The target is an inorganic diphosphatase from Bacillota, or possibly one domain of it. The site spans several strands, their neighboring loops and a little of a helix, and it mixes acidic residues with aromatic rings and arginines.

Target sequence: MHRHVDVIIDRALGYTDSYGTTYPINYGFVPGIIGGDGEEQDVYVLDVDKPIDRCSGKVIAIIHRRDDNETKWVIAKRPYTVKEIEEQVHFIEQYFDSYVELLVDNDIS

The starting binder is an antibody Fv: VH: QVQLQESGPGLVKPSQTLSLTCSFSGFSLSTGLLRVGWIRQPSGKGLEWLAYIFWNDDKLYNPSLKSRLTISKDTSKNQVSLKITSVTAADTAVYFCARYYDPRRNYWGQGTLVTVSS VL: DIQMTQSTSSLSASVGDRVTITCRASQRINKDLAWYQQKPGKAVKLLIYYTYLLKSGVPSRFSGSGSGTDYTLTISSLQQEDFATYFCQQYRKFPFTFGQGTKLEIK

In silico complex, binder last:
């Protein structure tokens, strides 16, 4: 099962944060959906090669962190493998004990 | 759930050392780009940052107070400590500890009042 | 360090008023600016980050705008519970510094 969501971008592609990390992809949150830590659900946005303010897309994966209660969703325009997702999110997830859960597409036409 | 709680002496005499402890739960300060810092607020005045300690044990001190401040952590106890030497009445304030990571996930303790009085 | 200046320390207003609070940074902060509300004896509560994004649960009467060095918080129709002190904070560069605060008082 997968879900389409609307995302507000709060760290656009090219943003450099106070840690010195430059975001190679867009990153934001899903308004109104509360994640495991009580804040709105964060999302990594794949397949958009420019900075954007908002988008919508299909949730293709969930990133679980074994060392906290927070998860991250991943949206994309095409299928990705676990390894491809890991490479795309490594810029942040390298600092956490995390793993990727691919969501199975169960749409039947 | 992230929670932080300050504890301190309440009353300290001038020239003595003020010791504060921040006890926290719901995260560890050993990984994950996290910082814990101390901020104080004198009555009716603004917020003044004092010191931060990073997950990798890096430290940053407010330059105006640097010679009097020492921050340390004990990750096994989930505690961060701040010492302020040679206190005066100007150090009377509410002292907060806070966790910093990103704007939506910066969590504060309730604060503890410390009064410097003879 | 980046200095944050709130030129107005106190404002008087009535319920229903539109109120604007300003904040200036000593250098460009690329919209990495937060607004906090503080009631007496309490820690600060985040209202707005990235200049204009509302924290979940914050009423829509709060809004923010600005760019470069000049930023504003607006309350479109003041409510009884909005009488508090408001701080801006930059998070562009560590250490994250605060403005001096603007106390919003009942007229």
């Amino acid at each position: 099962m997968h879900r389409h969501v609307d995302v507000i971008i709060d760290r656009a592609l090219g943003y450099t944060d106070s840690y010195g990390t430059t975001y190679p992809i867009n990153y934001g949150f899903v308004p109104g959906i509360i994640g495991g830590d009580g804040e709105e659900q964060d999302v990594y946005v794949l397949d958009v090669d420019k900075p954007i303010d908002r988008c919508s897309g299909k949730v293709i994966a969930i990133i679980h962190r074994r060392d906290d209660n927070e998860t991250k969703w991943v949206i994309a325009k095409r299928p990705y493998t676990v390894k491809e997702i890991e490479e795309q999110v490594h810029f942040i997830e390298q600092y956490f004990d995390s793993y990727v859960e691919l969501l199975v597409d169960n749409d039947i036409s | 759930q992230v929670q932080l709680q300050e504890s301190g002496p309440g009353l300290v005499k001038p020239s003595q050392t003020l010791s504060l402890t921040c006890s926290f739960s719901g995260f560890s300060l050993s990984t994950g780009l996290l910082r814990v810092g101390w901020i104080r607020q004198p009555s009716g005045k603004g917020l003044e940052w004092l010191a931060y300690i990073f997950w990798n044990d890096d430290k940053l001190y407010n330059p105006s107070l640097k010679s009097r401040l020492t921050i340390s952590k004990d990750t096994s106890k989930n505690q961060v400590s701040l010492k302020i030497t040679s206190v005066t009445a100007a150090d009377t304030a509410v002292y907060f500890c806070a966790r910093y990571y990103d704007p939506r996930r910066n969590y504060w303790g309730q604060g503890t009042l410390v009064t410097v009085s003879s | 360090d980046i200095q944050m200046t709130q030129s107005t320390s106190s404002l008087s207003a009535s319920v229903g008023d539109r109120v604007t609070i300003t904040c200036r940074a000593s250098q460009r902060i690329n919209k990495d600016l937060a607004w906090y509300q503080q009631k007496p004896g309490k820690a600060v509560k985040l209202l707005i980050y990235y200049t204009y994004l509302l924290k979940s649960g914050v009423p829509s009467r709060f809004s923010g705008s600005g760019s470069g060095t000049d930023y504003t918080l607006t309350i479109s129709s003041l409510q009884q519970e909005d009488f508090a002190t408001y701080f801006c904070q930059q998070y562009r560069k560590f250490p994250f510094t605060f403005g001096q605060g603007t106390k919003l008082e009942i007229k």

Every structure and binding effect described here is predicted by computation, not measured. Numbering runs sequentially along each chain, without an antibody scheme. Binder residues carry VH or VL, and all others belong to the target. Each round modifies the reference, the best design so far.

The first swap, VL Y49S in the framework, is disfavored by the calculation. The tyrosine lies against D10 and hydrogen-bonds to it, whereas serine, probably too short to reach, makes no lasting contact. VL L53 picks up I8, but VL S56 loses E40.

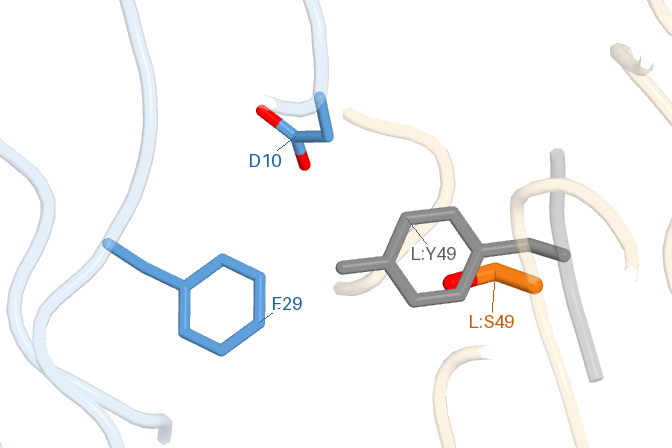
VL Y49S, with the old side chain in gray, the new one in orange, and target D10 and F29 in blue. Only one of the repeated predictions is pictured each time, with dashes for its possible hydrogen bonds; the text counts only contacts that most of the models share.

VH R105N, in CDR-H3, is expected to give a much weaker binder. The arginine forms salt bridges with D37, D42 and E70, and the variant cannot be placed reliably on the target. A short, neutral amide presumably cannot satisfy that cluster of carboxylates.

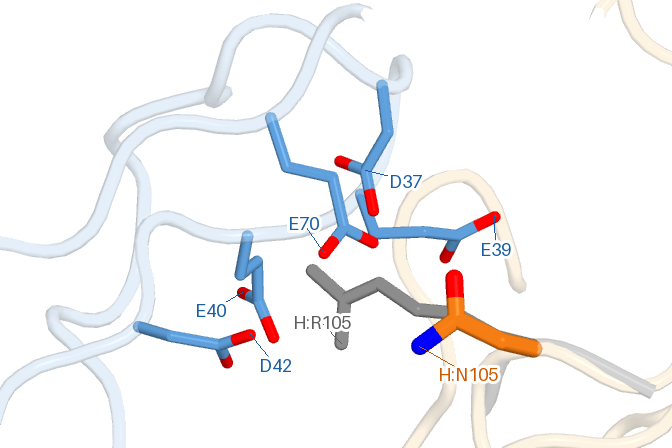
VH R105N with target D37, E39, E40, D42 and E70.

The CDR-L2 pair VL Y50D/L53Y is strongly disfavored. In the reference, VL Y50 grazes D10 and VL L53 rests on it; the variant has no dependable binding mode. An acid near D10 or a bulkier ring could be responsible, and this round cannot separate them.

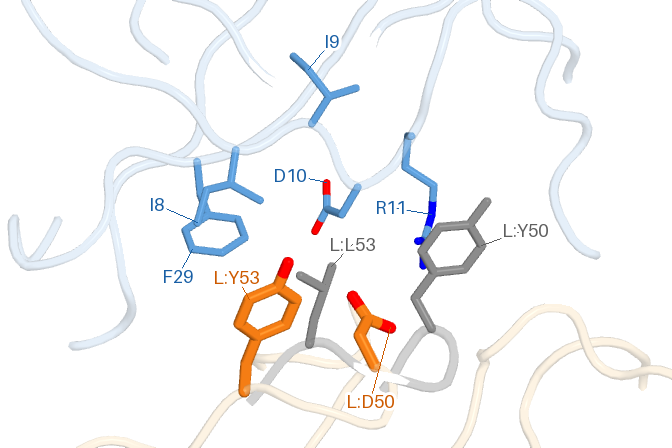
VL Y50D/L53Y with target I8, I9, D10, R11 and F29.

With VL D32F in CDR-L1, the expected result is a far weaker binder. The aspartate sits against Y15 and hydrogen-bonds to it. Phenylalanine cannot make that bond, a plausible cause, although its complex is too uncertain to inspect.

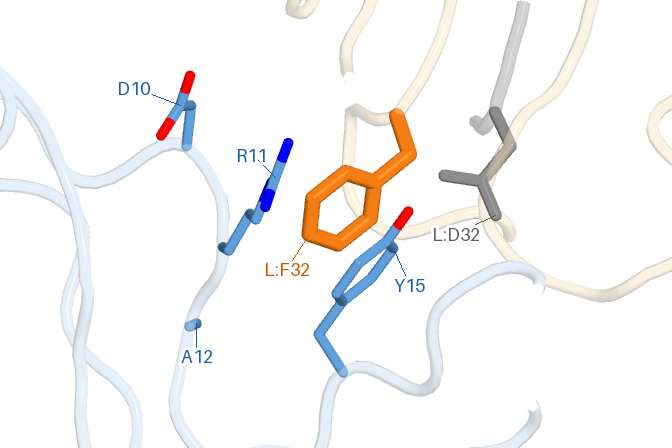
VL D32F with target D10, R11, A12 and Y15.

VH P103D, in CDR-H3, leaves predicted binding about the same and is not kept. Proline only brushes R11, while aspartate forms a salt bridge with it. Hydrogen bonds also appear from VH R35 to S18 and from VH Y101 to D68. The contacts do not explain why these additions bring no gain.

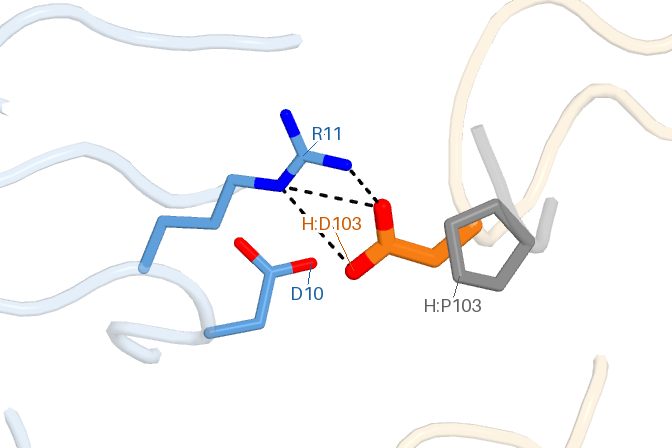
VH P103D with target D10 and R11.

In the same loop, VH Y100D/Y101F is disfavored by the calculation. VH position 100 hardly meets Y19 with either side chain. VH Y101 leans on F96, but its replacement merely skims R11 and Y19, and VH R105 packs less closely with E70. These losses may outweigh new contacts from VH R35 to S18 and VH F54 to Y19.

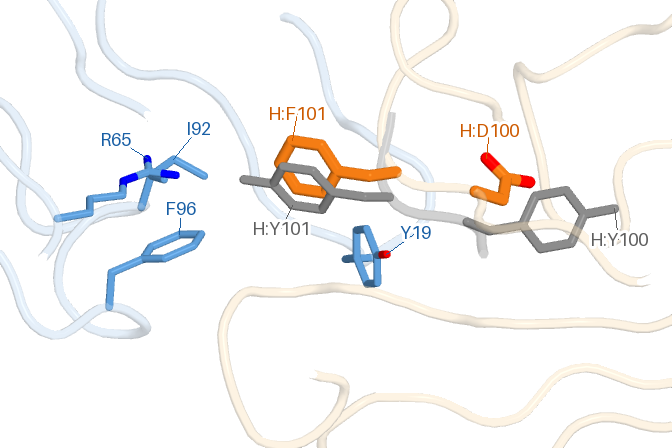
VH Y100D/Y101F with target Y19, R65, I92 and F96.

VH R104M, also in CDR-H3, is expected to bind much more weakly. The arginine pairs with D10 and D42, lies on F29 and hydrogen-bonds to the E40 backbone. Methionine yields no trustworthy complex, suggesting that a long side chain without the charge is not enough.

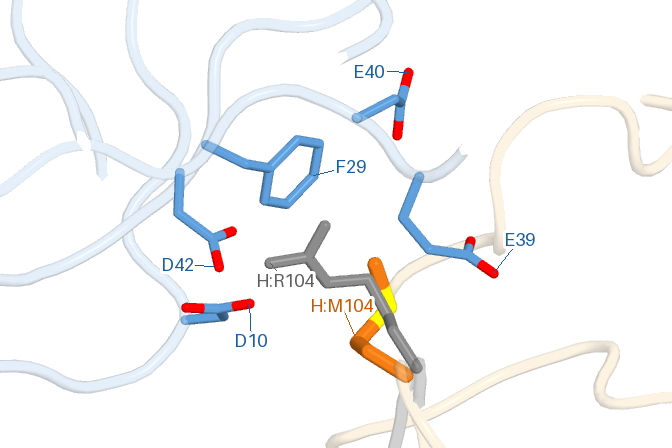
VH R104M, laid onto the reference pose, with target D10, F29, E40 and D42.

The calculation strongly disfavors VL D32L/F96K, which spans CDR-L1 and CDR-L3. The swaps remove the hydrogen-bond partner of Y15 and the ring that covers S18, leaving the Fv's placement uncertain. This fits a need for polarity at VL position 32, but the lysine may contribute too.

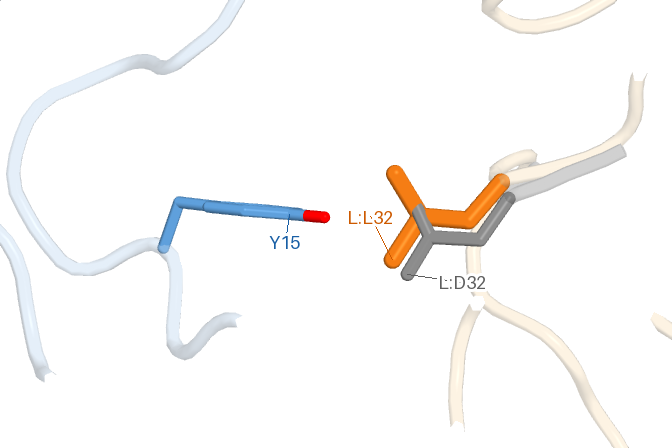
VL D32L, laid onto the reference pose, with target Y15.

The framework swap VL Y49W is favored by the calculation and becomes the reference. Tryptophan keeps the hydrogen bond to D10 and also reaches F29. VL Y50 settles on D10, VL L53 meets I8 and VH R35 bonds to S18, though VH R104 loses its salt bridge to D10. Taken with serine, this suggests that the position suits a large ring bearing a hydrogen-bond donor.

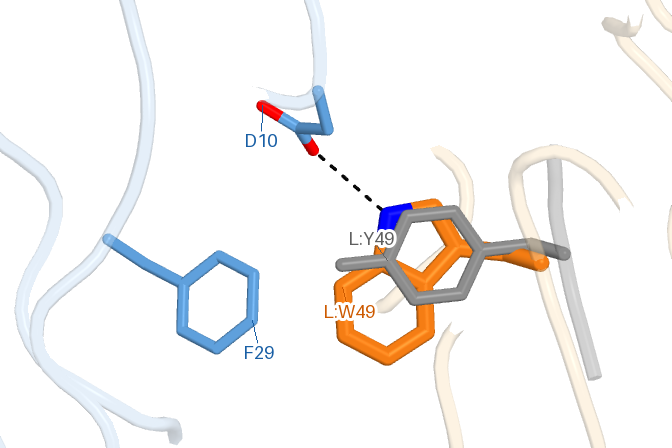
VL Y49W with target D10 and F29.

VH R104K/VL Y50F, in CDR-H3 and CDR-L2, comes out about even in the calculation, so the reference stands. Lysine bridges both D10 and D42 but gives up the arginine's contacts with F29 and the E40 backbone. Phenylalanine loses the tyrosine's packing against D10. Set beside methionine, lysine points to charge as the main need at VH position 104, though the paired swaps could offset each other.

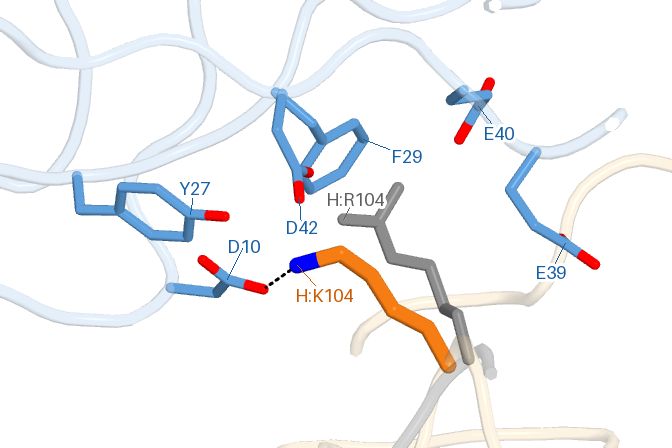
VH R104K with target D10, F29, E40 and D42.

VH Y101K/VL R92K, in CDR-H3 and CDR-L3, is expected to be a stronger binder, and both swaps are carried forward. At VH position 101, a hydrogen bond to R65 and packing on F96 give way to salt bridges with D68 and E70, despite the like charge of R65 nearby. VL K92 keeps the arginine's bond to the T16 backbone, while VH R35 releases S18. The new salt bridges are a plausible explanation, but neither swap is tested alone.

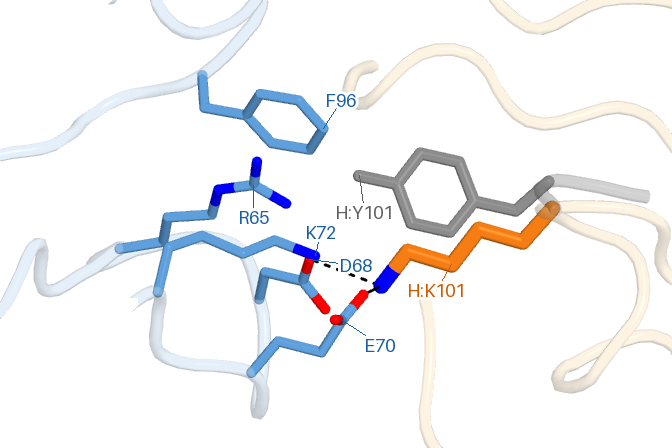
VH Y101K with target R65, D68, E70, K72 and F96.

VH R105K in CDR-H3 is disfavored. Lysine retains the salt bridges to D37, D42 and E70, but loses the hydrogen bond to the E40 backbone and sits near the positive K72. VH D102 gains a bridge to R11 and escapes E70, apparently without making up the difference. Arginine's broad guanidinium group seems to offer something beyond charge here.

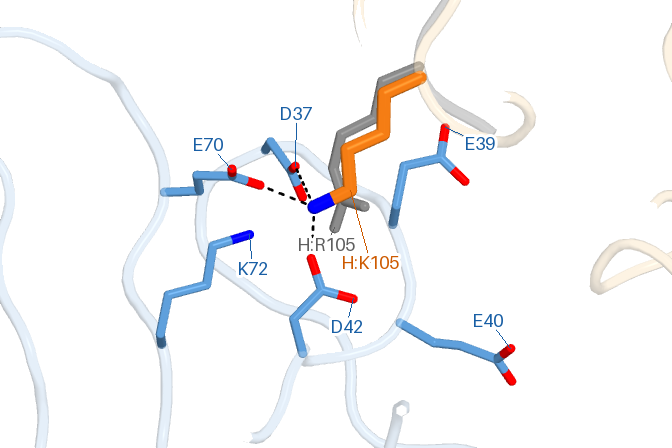
VH R105K with target D37, E39, E40, D42, E70 and K72.

For VL S56D in CDR-L2, the expectation is a much weaker binder. Serine only just reaches E40, and the variant finds no convincing pose. Repulsion between the new carboxylate and E39 or E40 is a reasonable guess.

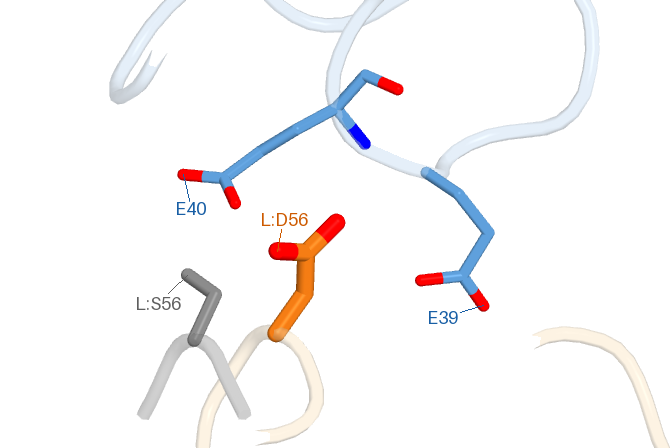
VL S56D, laid onto the reference pose, with target E39 and E40.

Next door, VL K55L is heavily disfavored by the calculation. Lysine forms a salt bridge with E39 that leucine cannot make, and the modelled complex becomes unreliable. That ion pair probably helps hold CDR-L2 against the acidic loop.

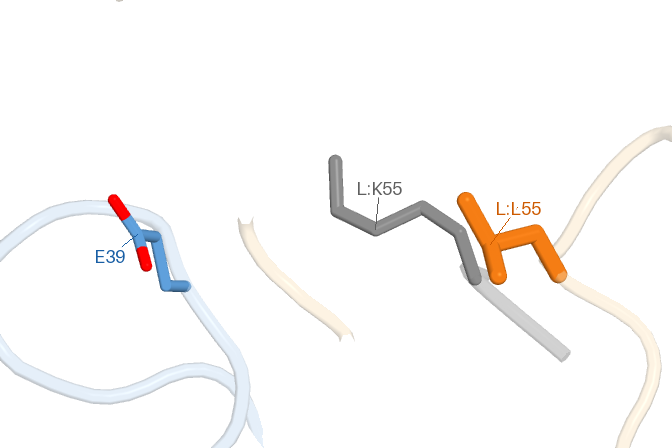
VL K55L with target E39.

VH G32I/VL L53M, in CDR-H1 and CDR-L2, is expected to be a far weaker binder. The glycine makes a backbone-to-backbone hydrogen bond with Y95, and the leucine covers I8 and D10. Isoleucine might crowd that close approach, or methionine might fit less well; with both changed and no reliable structure, the cause stays open.

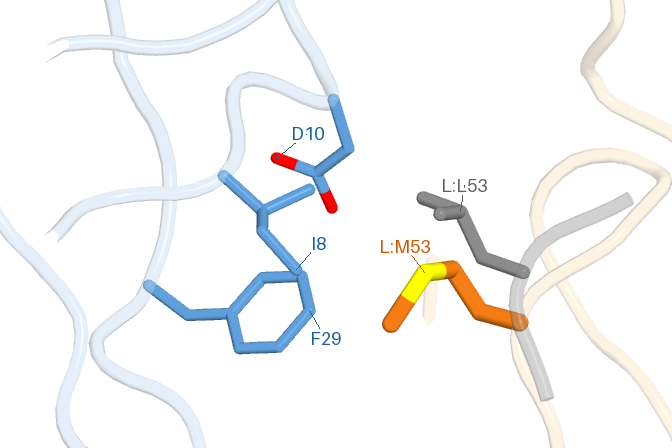
VL L53M, laid onto the reference pose, with target I8, D10 and F29.

In CDR-L3, VL K92R/F94G is disfavored. The restored arginine bonds to the T16 backbone just as lysine does, but glycine leaves nothing where the ring met S18 and Y19. That loss is the likelier cause, though it is not isolated. New contacts from VH L33 to I92 and VH R35 to S18 do not appear to compensate.

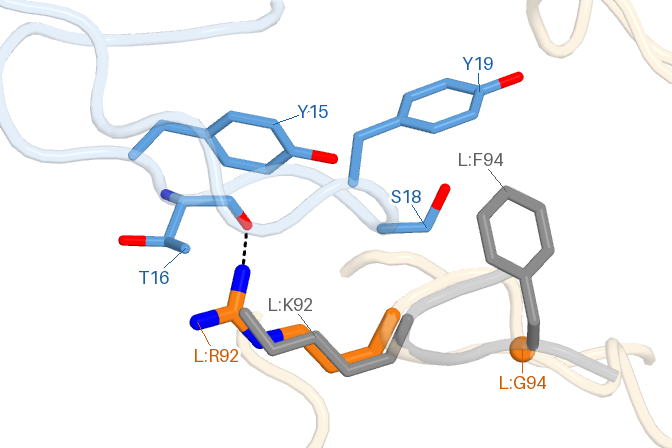
VL K92R/F94G with target Y15, T16, S18 and Y19.

VH R35I, in CDR-H1, is favored by the calculation and joins the reference. Arginine hydrogen-bonds to Y19, whereas isoleucine scarcely reaches it, so the contacts do not account for the gain. Better packing within the Fv is possible, but that is conjecture.

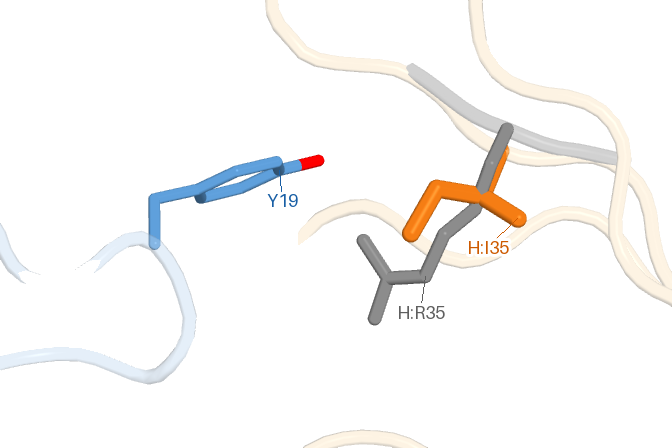
VH R35I with target Y19.

The best design overall carries VH R35I/Y101K and VL Y49W/R92K. Its interface is modelled with confidence, and it is expected to be a much stronger binder than the starting Fv.

Final sequence: VH: QVQLQESGPGLVKPSQTLSLTCSFSGFSLSTGLLIVGWIRQPSGKGLEWLAYIFWNDDKLYNPSLKSRLTISKDTSKNQVSLKITSVTAADTAVYFCARYKDPRRNYWGQGTLVTVSS VL: DIQMTQSTSSLSASVGDRVTITCRASQRINKDLAWYQQKPGKAVKLLIWYTYLLKSGVPSRFSGSGSGTDYTLTISSLQQEDFATYFCQQYKKFPFTFGQGTKLEIK

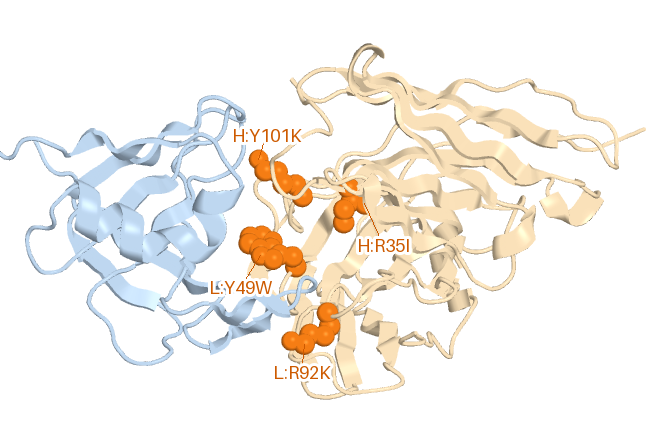
The whole final complex, with the target in pale blue, the binder in pale orange, and side chains that differ from the start as orange spheres.

Against this target, the predictions chiefly favor positive charge facing the acidic surface. That means arginine at VH 105 for D37, D42 and E70, arginine or perhaps lysine at VH 104 for D42, and lysine at VL 55 for E39. Lysine at VH 101 reaches D68 and E70, and is favored in combination with lysine at VL 92.

Around those charges, they favor tryptophan at VL 49 spanning D10 and F29, aspartate at VL 32 bonding to Y15, and isoleucine over arginine at VH 35. Paired swaps give less direct support for keeping the rings of VL F94 and VL F96 on the S18–Y19 loop, leucine at VL 53 and glycine at VH 32. The predictions argue against neutralizing the basic anchors, putting an acid at VL 56 beside E40, or trimming interface rings to small side chains. An added salt bridge, as with R11, does not by itself guarantee stronger predicted binding.